Fitting a minibinder to a peptidase MA-like domain

A surface that mixes greasy and charged side chains poses a chemical problem: a binder must cover the nonpolar groups without stranding polar ones away from water. The site on this Peptidase MA-like domain-containing protein, from unclassified Candidatus Omnitrophota, is such a mixture, spread over helices, loops and a short strand. The structures and binding effects described here all come from a prediction model, not from laboratory experiments.

Target sequence: MKGEHFFVYYQQDKKFANDVLRQSESYYRSIASELGYQRYSGFWTWENRVKIYIYPDKESFLKVTGQNPWSEGMADYTNKSVISYAWNQNFLEALLPHEITHLIFRDYVGMDGEIPLWLDEGVAQWMEPQKRELLQAAMAKIIVDGKILSLDGLMRLDVRQVSDSDLVHTFYVEAASLVGFLIKEYGSSDFINFCRQLRDKKNVREALTFAYPTTVRTLEQLEGKWLAYYGGVKK

Starting 83-residue minibinder: GDEELDEIEEFLEELDESDEEPTQEEFRILLRYFRRLAKLLARAGDDARGRRIQRLVDHSVDLATNKHGLWSPEGNRYSRRRQ

Structure prediction before any mutation:
């Protein structure tokens, strides 16, 4: 099954595979539009289209991929492929937009540098509809409960080494919320310029000064506006 | 009016009392109720009803986070291969 940006391979479940293709193209368009991603790249066309493999069931998926029993999908960025199984709605609603975002974002920013973990995961989560829907309420609750992680703490934390589940949840919520705030308040052009400065190992102050207005030139100024955006209004 | 909040509250309490992770259908219902609660909260005053709506919003977020695992590595239910 062929799309503009995707190939979908399936064995039995043509109706689900068609839903996967349709949703993948819809996610591509919305994510690209929100990031300001322009299409003059061979990365997404012809033989370079992203490959989606749909196995008949979870058992066959686990057998082929060797994944842990809790896994519902796998991404292979080297081979530009995403793998799951038929009738998996979490794949359609969460994994697809998440992984498509990584592919778009990394290609757009230019991927041979080191994108910070909070930024890479923050942008991918911001594009998940279910997470975005709950995000403002989750942030408001973290603020009210006094559980907020400072932006300095967020940007320094390697969440992969954290065992505290509350801190892990806070990291992911805050990362998505900061990305969402920057895009919504200042636009995608400034956001991508900011990301490229950090990729090039500029410190946060240098990156803010390059990409953003004078009102957000320090981490303290950014943090104040970010918290006001999520914590100050019930209506 | 409050019959709607009673229905939502009962669903959230039943989901909270279960030892099992929410099904995909239960999570979709949770999101539908959250959307309704968010609309109600936007128009709510600083009164007892408004505070009840806020508590139900907070309960919905807790269930999405702690029972469904929306923002945890295991809750994402996928893995990556970069090699």
């Amino acid at each position: 099954m062929k799309g503009e940006h995707f190939f979908v391979y399936y064995q039995q479940d043509k109706k689900f595979a068609n839903d996967v293709l349709r949703q993948s193209e819809s996610y591509y368009r919305s994510i690209a539009s929100e990031l300001g991603y322009q299409r003059y790249s061979g990365f997404w066309t012809w033989e370079n289209r992203v490959k989606i493999y749909i196995y008949p069931d979870k058992e066959s998926f686990l057998k082929v991929t060797g994944q842990n029993p809790w896994s519902e999908g796998m991404a292979d960025y080297t081979n530009k492929s995403v793998i799951s199984y038929a009738w998996n709605q979490n794949f359609l609603e969460a994994l697809l937009p998440h992984e498509i975002t990584h592919l778009i974002f990394r290609d757009y920013v230019g991927m041979d540098g080191e994108i910070p973990l909070w930024l890479d995961e923050g942008v991918a989560q911001w594009m998940e509809p279910q997470k975005r829907e709950l995000l403002q309420a989750a942030m408001a609750k973290i603020i009210v409960d006094g559980k907020i992680l400072s932006l300095d703490g967020l940007m320094r934390l390697d969440v992969r080494q954290v065992s505290d589940s509350d801190l892990v949840h806070t990291f992911y919520v805050e990362a998505a919320s900061l990305v969402g705030f920057l895009i919504k308040e200042y636009g995608s052009s400034d956001f991508i310029n900011f990301c490229r400065q950090l990729r090039d190992k500029k410190n946060v102050r240098e990156a803010l000064t390059f990409a953003y207005p004078t009102t957000v030139r320090t981490l303290e100024q950014l943090e104040g506006k970010w918290l006001a955006y999520y914590g100050g209004v019930k209506k | 009016g409050d019959e709607e909040l009673d229905e939502i509250e009962e669903f959230l309490e039943e989901l909270d009392e279960s030892d099992e992770e929410p099904t995909q259908e239960e999570f979709r219902i949770l999101l539908r109720y959250f959307r309704r609660l968010a609309k109600l909260l936007a128009r709510a005053g600083d009164d007892a009803r408004g505070r009840r709506i806020q508590r139900l919003v907070d309960h919905s977020v807790d269930l999405a986070t702690n029972k469904h695992g929306l923002w945890s590595p295991e809750g994402n239910r996928y893995s990556r291969r970069r090699q």

At the outset, the binder's second and third helices lie against the target stretch from Gln130 to Lys141. Binder Trp71 reaches from a loop in among target Leu134, Leu135, Tyr172 and their neighbours, and the binder's tail pairs with the target strand at Gly73 and Ala75. Each trial mutates the binder and is compared with the incumbent, the best design so far.

The first trial combines E3D, F34H and R81F, and the variant ranks far worse. In the incumbent, binder Phe34 in the second helix rests on target Glu133, Leu134 and Ala137, while binder Arg81 in the tail forms a salt bridge with target Asp76. Glu3, in the binder's first helix, has no lasting contact. The model cannot place the variant reliably, so no new contacts can be read.

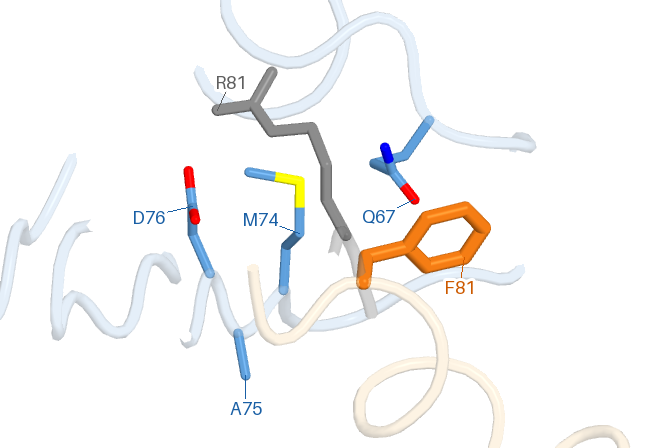
R81F on the earlier design's pose near target Met74, Ala75 and Asp76, with the old side chain gray, the new one orange and target residues blue. Here and below, any dashes link polar atoms that lie close in one sampled model; only those that persist from model to model count as bonds in the text.

Trial 2 combines L12F, F34H and R81F. Predicted affinity increases, and all three mutations enter the incumbent. Binder His34 still leans on target Leu134 and adds a hydrogen bond to the backbone of Glu133, which phenylalanine's side chain cannot make. Binder Phe81 trades the salt bridge for nonpolar contact with target Met74. Yet both mutations were also in trial 1, and binder positions 3 and 12 make no steady contact, so the interface does not explain the reversal.

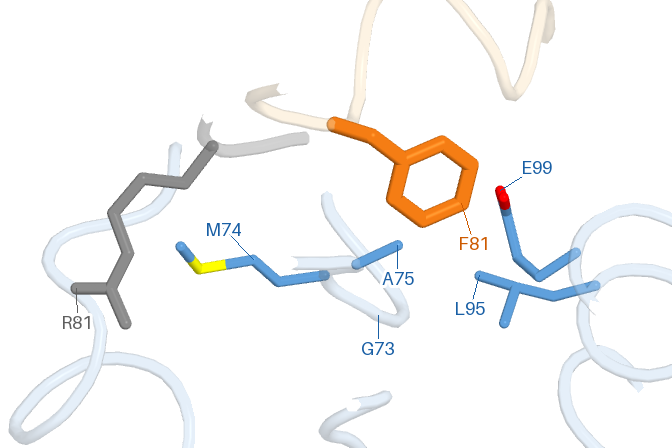
R81F near target Gly73, Met74 and Ala75, with the old binder overlaid on the new pose.

With L31A, L70M and P73G, trial 3 is much less likely to bind, by the model. No trustworthy complex emerges. Binder Leu31, in the second helix, had covered target Gln130 and Leu134; the loop's Leu70 lay on target Lys131, and the fourth helix's Pro73 on target Val168. Alanine removes nonpolar surface and glycine loosens the backbone, either of which could contribute.

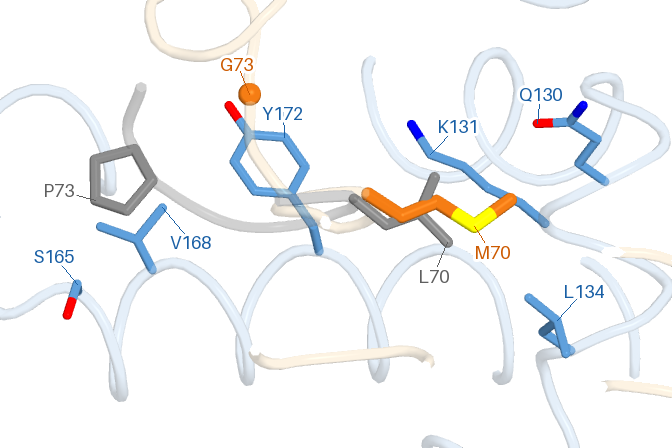
L70M and P73G near target Lys131, Leu134, Val168 and Tyr172.

Trial 4 introduces T65S, N76K and R82V, and predicted affinity decreases sharply. Binder Thr65, in the third helix, had met target His169, and serine lacks its methyl group. Binder Asn76 lay against target Tyr172, whereas Arg82 only grazed the target near Ala75. Without a dependable pose, the causes cannot be separated.

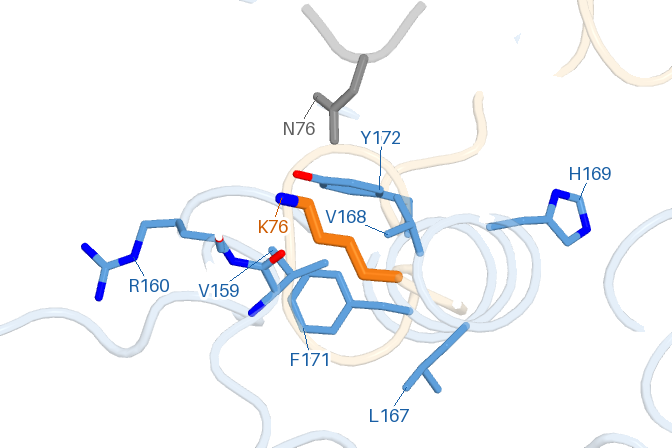
N76K on the earlier design's pose, near target Val168, His169 and Tyr172.

H34F, R35H and L70E make up trial 5, which is expected to be a much weaker binder. Its placement is uncertain, but the chemistry suggests costs. Binder position 34 gives up its hydrogen-bonding side chain, and histidine is a short, mostly neutral substitute for Arg35 in its salt bridge with target Glu133. Glutamate at binder position 70 might have paired with target Lys131, but no such benefit is evident.

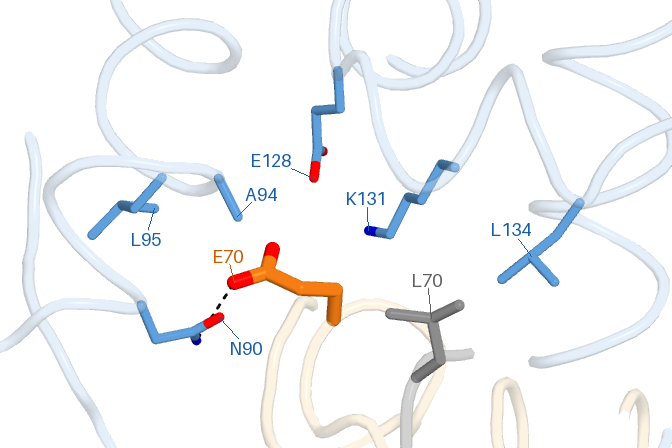
L70E near target Glu128, Lys131 and Leu134.

Trial 6 brings R52K, T65V and P73A. It ranks better and becomes the incumbent, mutations included. Binder Val65 keeps the contact with target His169, replacing threonine's hydroxyl with a methyl group that may suit the ring better. Binder Ala73 only brushes target Val168, position 52 stays out of contact, and binder Arg35 packs less against target Glu133 while keeping its salt bridge. Valine is a plausible contributor, but is not tested alone.

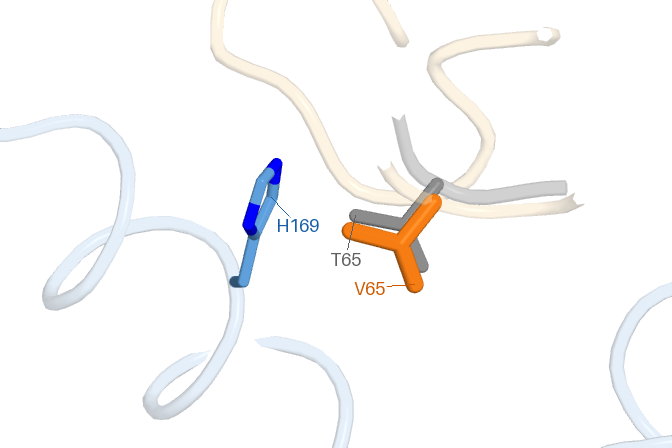
T65V beside target His169.

For Q24K, R35P and R82M, in trial 7, predicted affinity falls steeply. Binder Lys24 swaps contact with target Gln89 for a salt bridge to Glu72, and binder Met82 settles on target Gln67 and Met74. However, binder Arg28 loses its hydrogen bond to target Gln89, and Pro35 touches target Glu133 without balancing its charge. Proline may also distort the second helix. New contacts need not repay those lost.

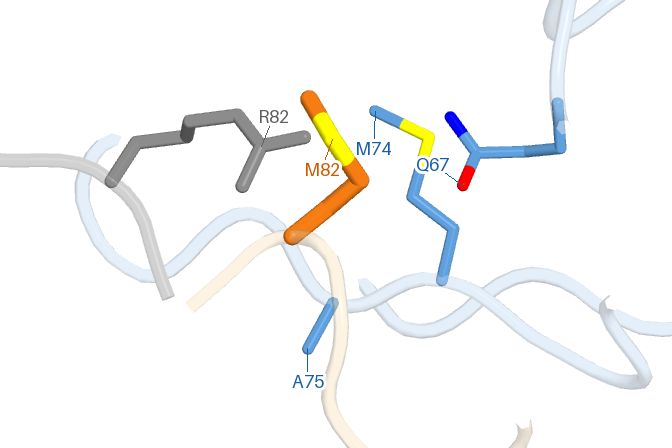
R82M near target Gln67, Met74 and Ala75, with the old binder overlaid on the new pose.

Trial 8 carries L41Q, W71V and R82V and ranks far worse. The model finds no convincing arrangement. Binder Leu41 had no regular contact and Arg82 only faint ones, but Trp71 nestled among target Lys131, Leu134, Leu135, Ala138, His169, Tyr172 and Val173. Valine is probably too small to fill that pocket.

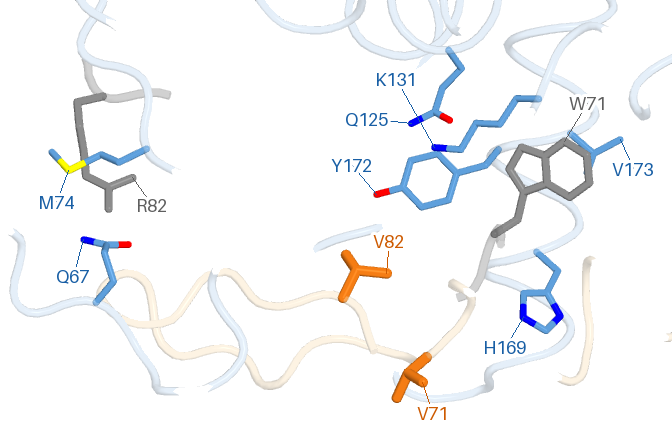
W71V and R82V on the earlier design's pose, with target Gln67, Met74, Lys131, His169 and Tyr172.

Pairing F27N with L31K in trial 9 gives a design expected to bind much more weakly. Binder Asn27 drops the contact that phenylalanine made with target Gln130. Lys31 gains a salt bridge to target Glu93 but leaves Leu134. The binder shifts, its Arg28 parting from target Gln89 and Glu93, and its Trp71 from target Leu135. The new ion pair thus merely replaces another, while nonpolar contact is lost.

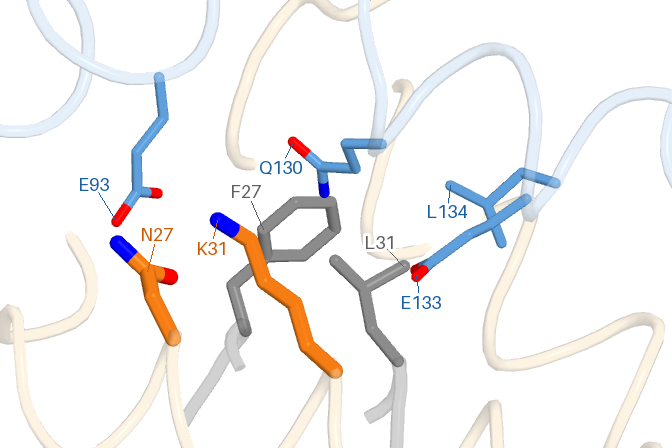
L31K and F27N near target Glu93, Gln130 and Leu134.

Trial 10, with H34M, L41W and S72Q, is far less likely to bind, by the model, and has no reliable pose. Methionine cannot reproduce the hydrogen bond from binder His34 to the target Glu133 backbone. The other mutations enlarge binder residues that had little or no contact, Ser72 just skimming target Val168, so their roles are unclear.

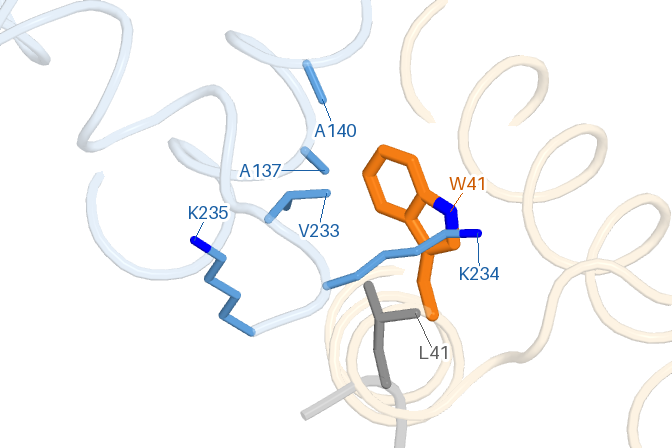
L41W near target Ala137, Ala140 and Lys234.

Trial 11 tests R35H, L41D and S60M, and predicted affinity drops markedly. Binder Met60, in the third helix, reaches target Leu134 more fully than serine did, while position 41 remains out of contact. Binder His34 and Val61 gain packing as Gln24 and Asp58 lose it. Binder His35 scarcely meets target Glu133, and the missing salt bridge, a feature shared with trial 7, may account for some of the decline.

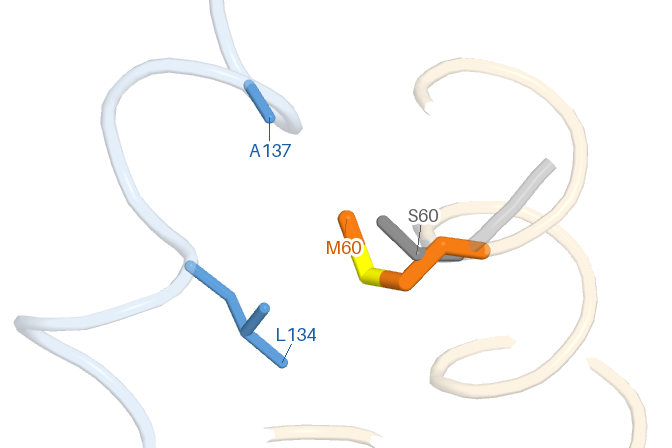
S60M near target Leu134 and Ala137.

The mutations in trial 12 are L31N and S72V, and the result ranks far worse. No pose can be trusted. Polar asparagine is probably a poor cover for target Leu134, which binder Leu31 had touched, although the branched valine next to binder Trp71 could also disturb the loop.

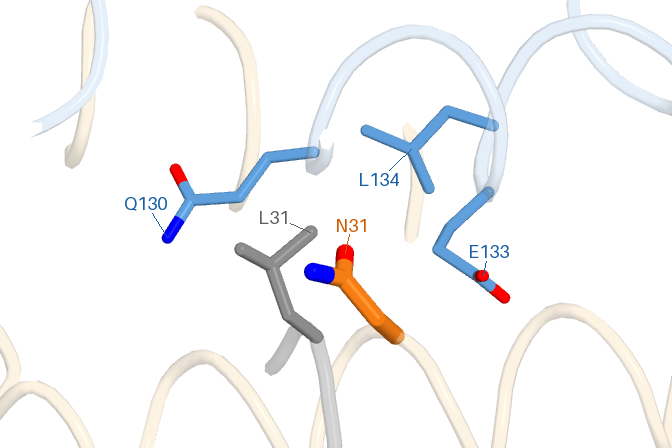
L31N near target Gln130, Glu133 and Leu134.

Trial 13 makes W71F and F81R; a much weaker binder is expected. Binder Phe71 keeps most of tryptophan's partners but loses target Leu134, which binder Leu70 picks up. Arg81 does not recover its original salt bridge. The pose moves, and binder Gln24, Arg28 and His34 lose interactions with target Gln89 and Glu133. A smaller ring may seat the binder differently, though the tail mutation could share responsibility.

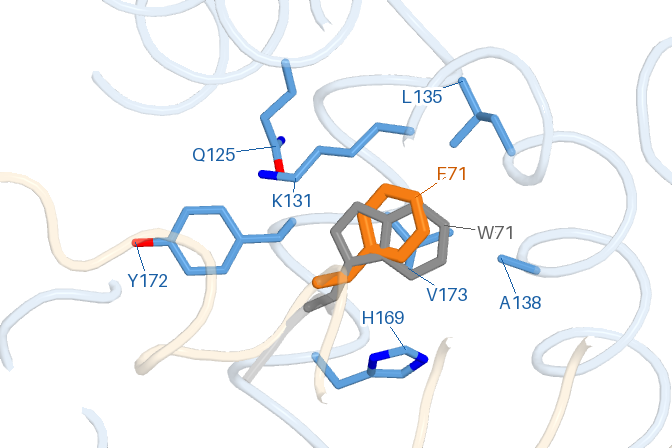
W71F among target Lys131, Leu135, His169, Tyr172 and Val173.

Under L31R, L41V and V57F, in trial 14, predicted affinity decreases greatly. Binder Arg31 forms salt bridges with target Glu93 and Glu133 but abandons Leu134, which binder Ala64 and Leu70 now touch. Binder Phe57 gains packing on target Ala137, and Val41 stays out of contact. Hydrogen bonds from binder Arg28 and His34 disappear. As with lysine, a complementary charge at position 31 seems not to make up for the leucine.

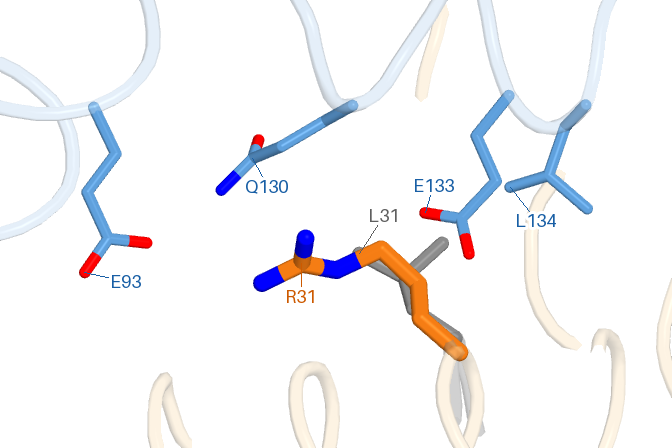
L31R near target Glu93, Glu133 and Leu134.

Trial 15 combines L31F, L41R and Y78Q and ranks worse. Binder Phe31 preserves contact with target Gln130 and Leu134, perhaps limiting the damage, though binder Phe27 loses its hold on Gln130. Arg41 finds no partner. Binder Tyr78, at the end of the fourth helix, had lain on target Leu95 and hydrogen-bonded to His98 and Glu128; glutamine instead bonds to the backbone of target Trp70 and Glu72.

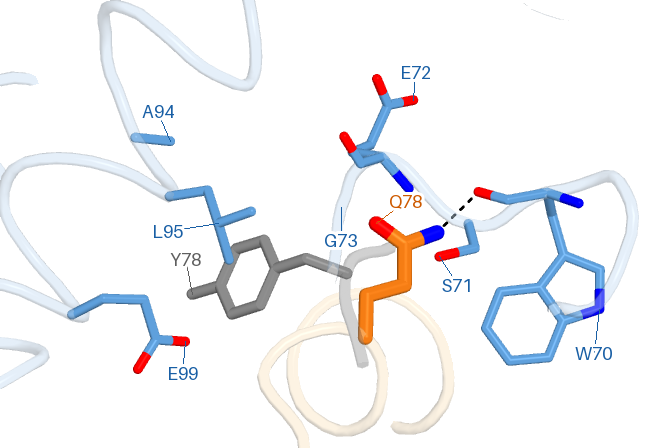
Y78Q near target Trp70, Glu72 and Leu95.

With V65Q and R77Y, trial 16 is much less likely to bind, by the model, which cannot settle on a complex. Glutamine puts a longer, polar group where binder Val65 met target His169; like serine, it may fit less well than a compact branched residue. Binder Arg77 had only skirted the target's Trp70 loop, so its contacts explain little.

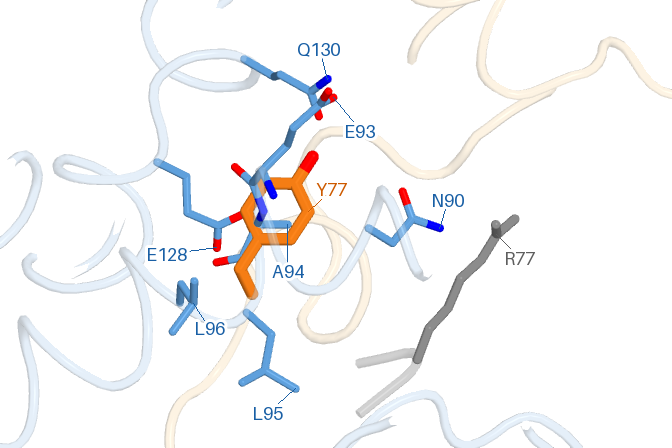
R77Y on the earlier design's pose, near target Glu93, Leu95 and Glu128.

Trial 17 introduces A42E, L70Q and N76L, and predicted affinity declines heavily. The binding geometry is unresolved. Binder Ala42 had no steady partner, Asn76 lightly touched target Tyr172, and Leu70 lay on target Lys131. Methionine, glutamate and glutamine at position 70 have all accompanied large losses, suggesting that leucine's shape matters, though none was tried alone.

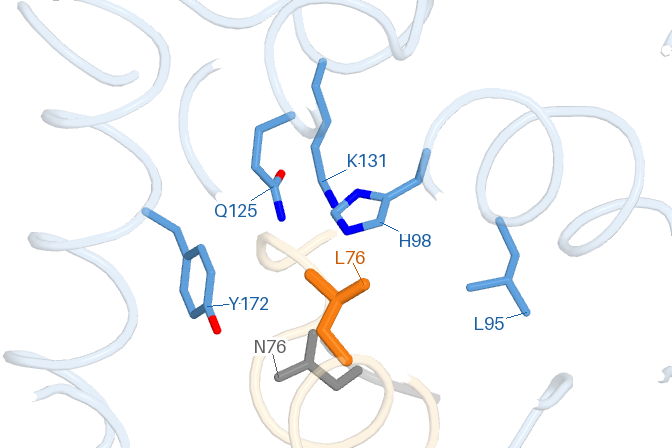
N76L near target Gln125, Lys131 and Tyr172.

Trial 18 pairs E26Q with Y78R. It is expected to be a stronger binder, and both mutations are kept. Binder position 26 has no steady contact before or after. Arg78 gives up tyrosine's interactions but forms backbone-to-backbone hydrogen bonds with target Glu72 and Gly73. Binder Ser79 now meets target Leu95 and hydrogen-bonds to Glu99, while binder Arg80 pairs with the backbone of target Gly73. The gain may come from better strand pairing; simply removing tyrosine, as in trial 15, does not ensure it.

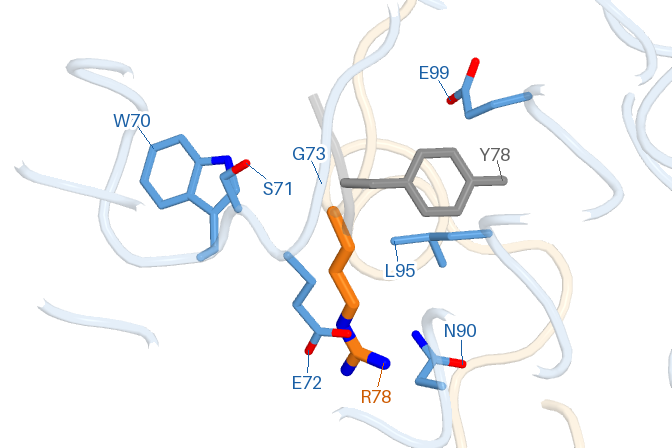
Y78R near target Glu72, Gly73, Leu95 and Glu99.

This design is the overall best. Carrying L12F, E26Q, F34H, R52K, T65V, P73A, Y78R and R81F, it ranks far better than the start, and its interface is predicted with confidence.

Final sequence: GDEELDEIEEFFEELDESDEEPTQEQFRILLRYHRRLAKLLARAGDDARGRKIQRLVDHSVDLAVNKHGLWSAEGNRRSRFRQ

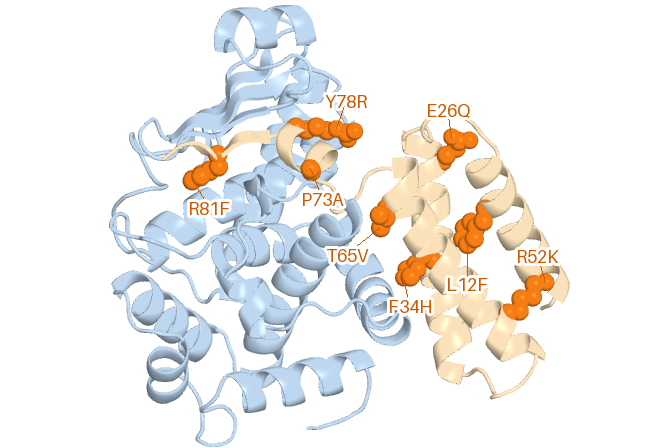
The final complex, with the target pale blue, the binder pale orange and side chains that differ from the start as orange spheres.

The predictions favor a nonpolar centre with polar contacts around it, although every trial changes several residues and individual preferences remain inferences. The binder is best served by tryptophan at 71, filling the pocket around target Leu135 and Tyr172, leucines at 31 and 70 against target Leu134 and Lys131, and valine at 65 against target His169. Around these, the favored design has His34 and Arg35 engaging target Glu133, and Arg28 paired with target Glu93. Its tail, from Arg78 to Gln83, runs along the target backbone from Glu72 to Thr78, with binder Phe81 against target Tyr77, His102 and Leu103. The predictions argue against shrinking Trp71, making positions 31 or 70 polar, removing Arg35, or accepting a new salt bridge at the expense of existing nonpolar packing.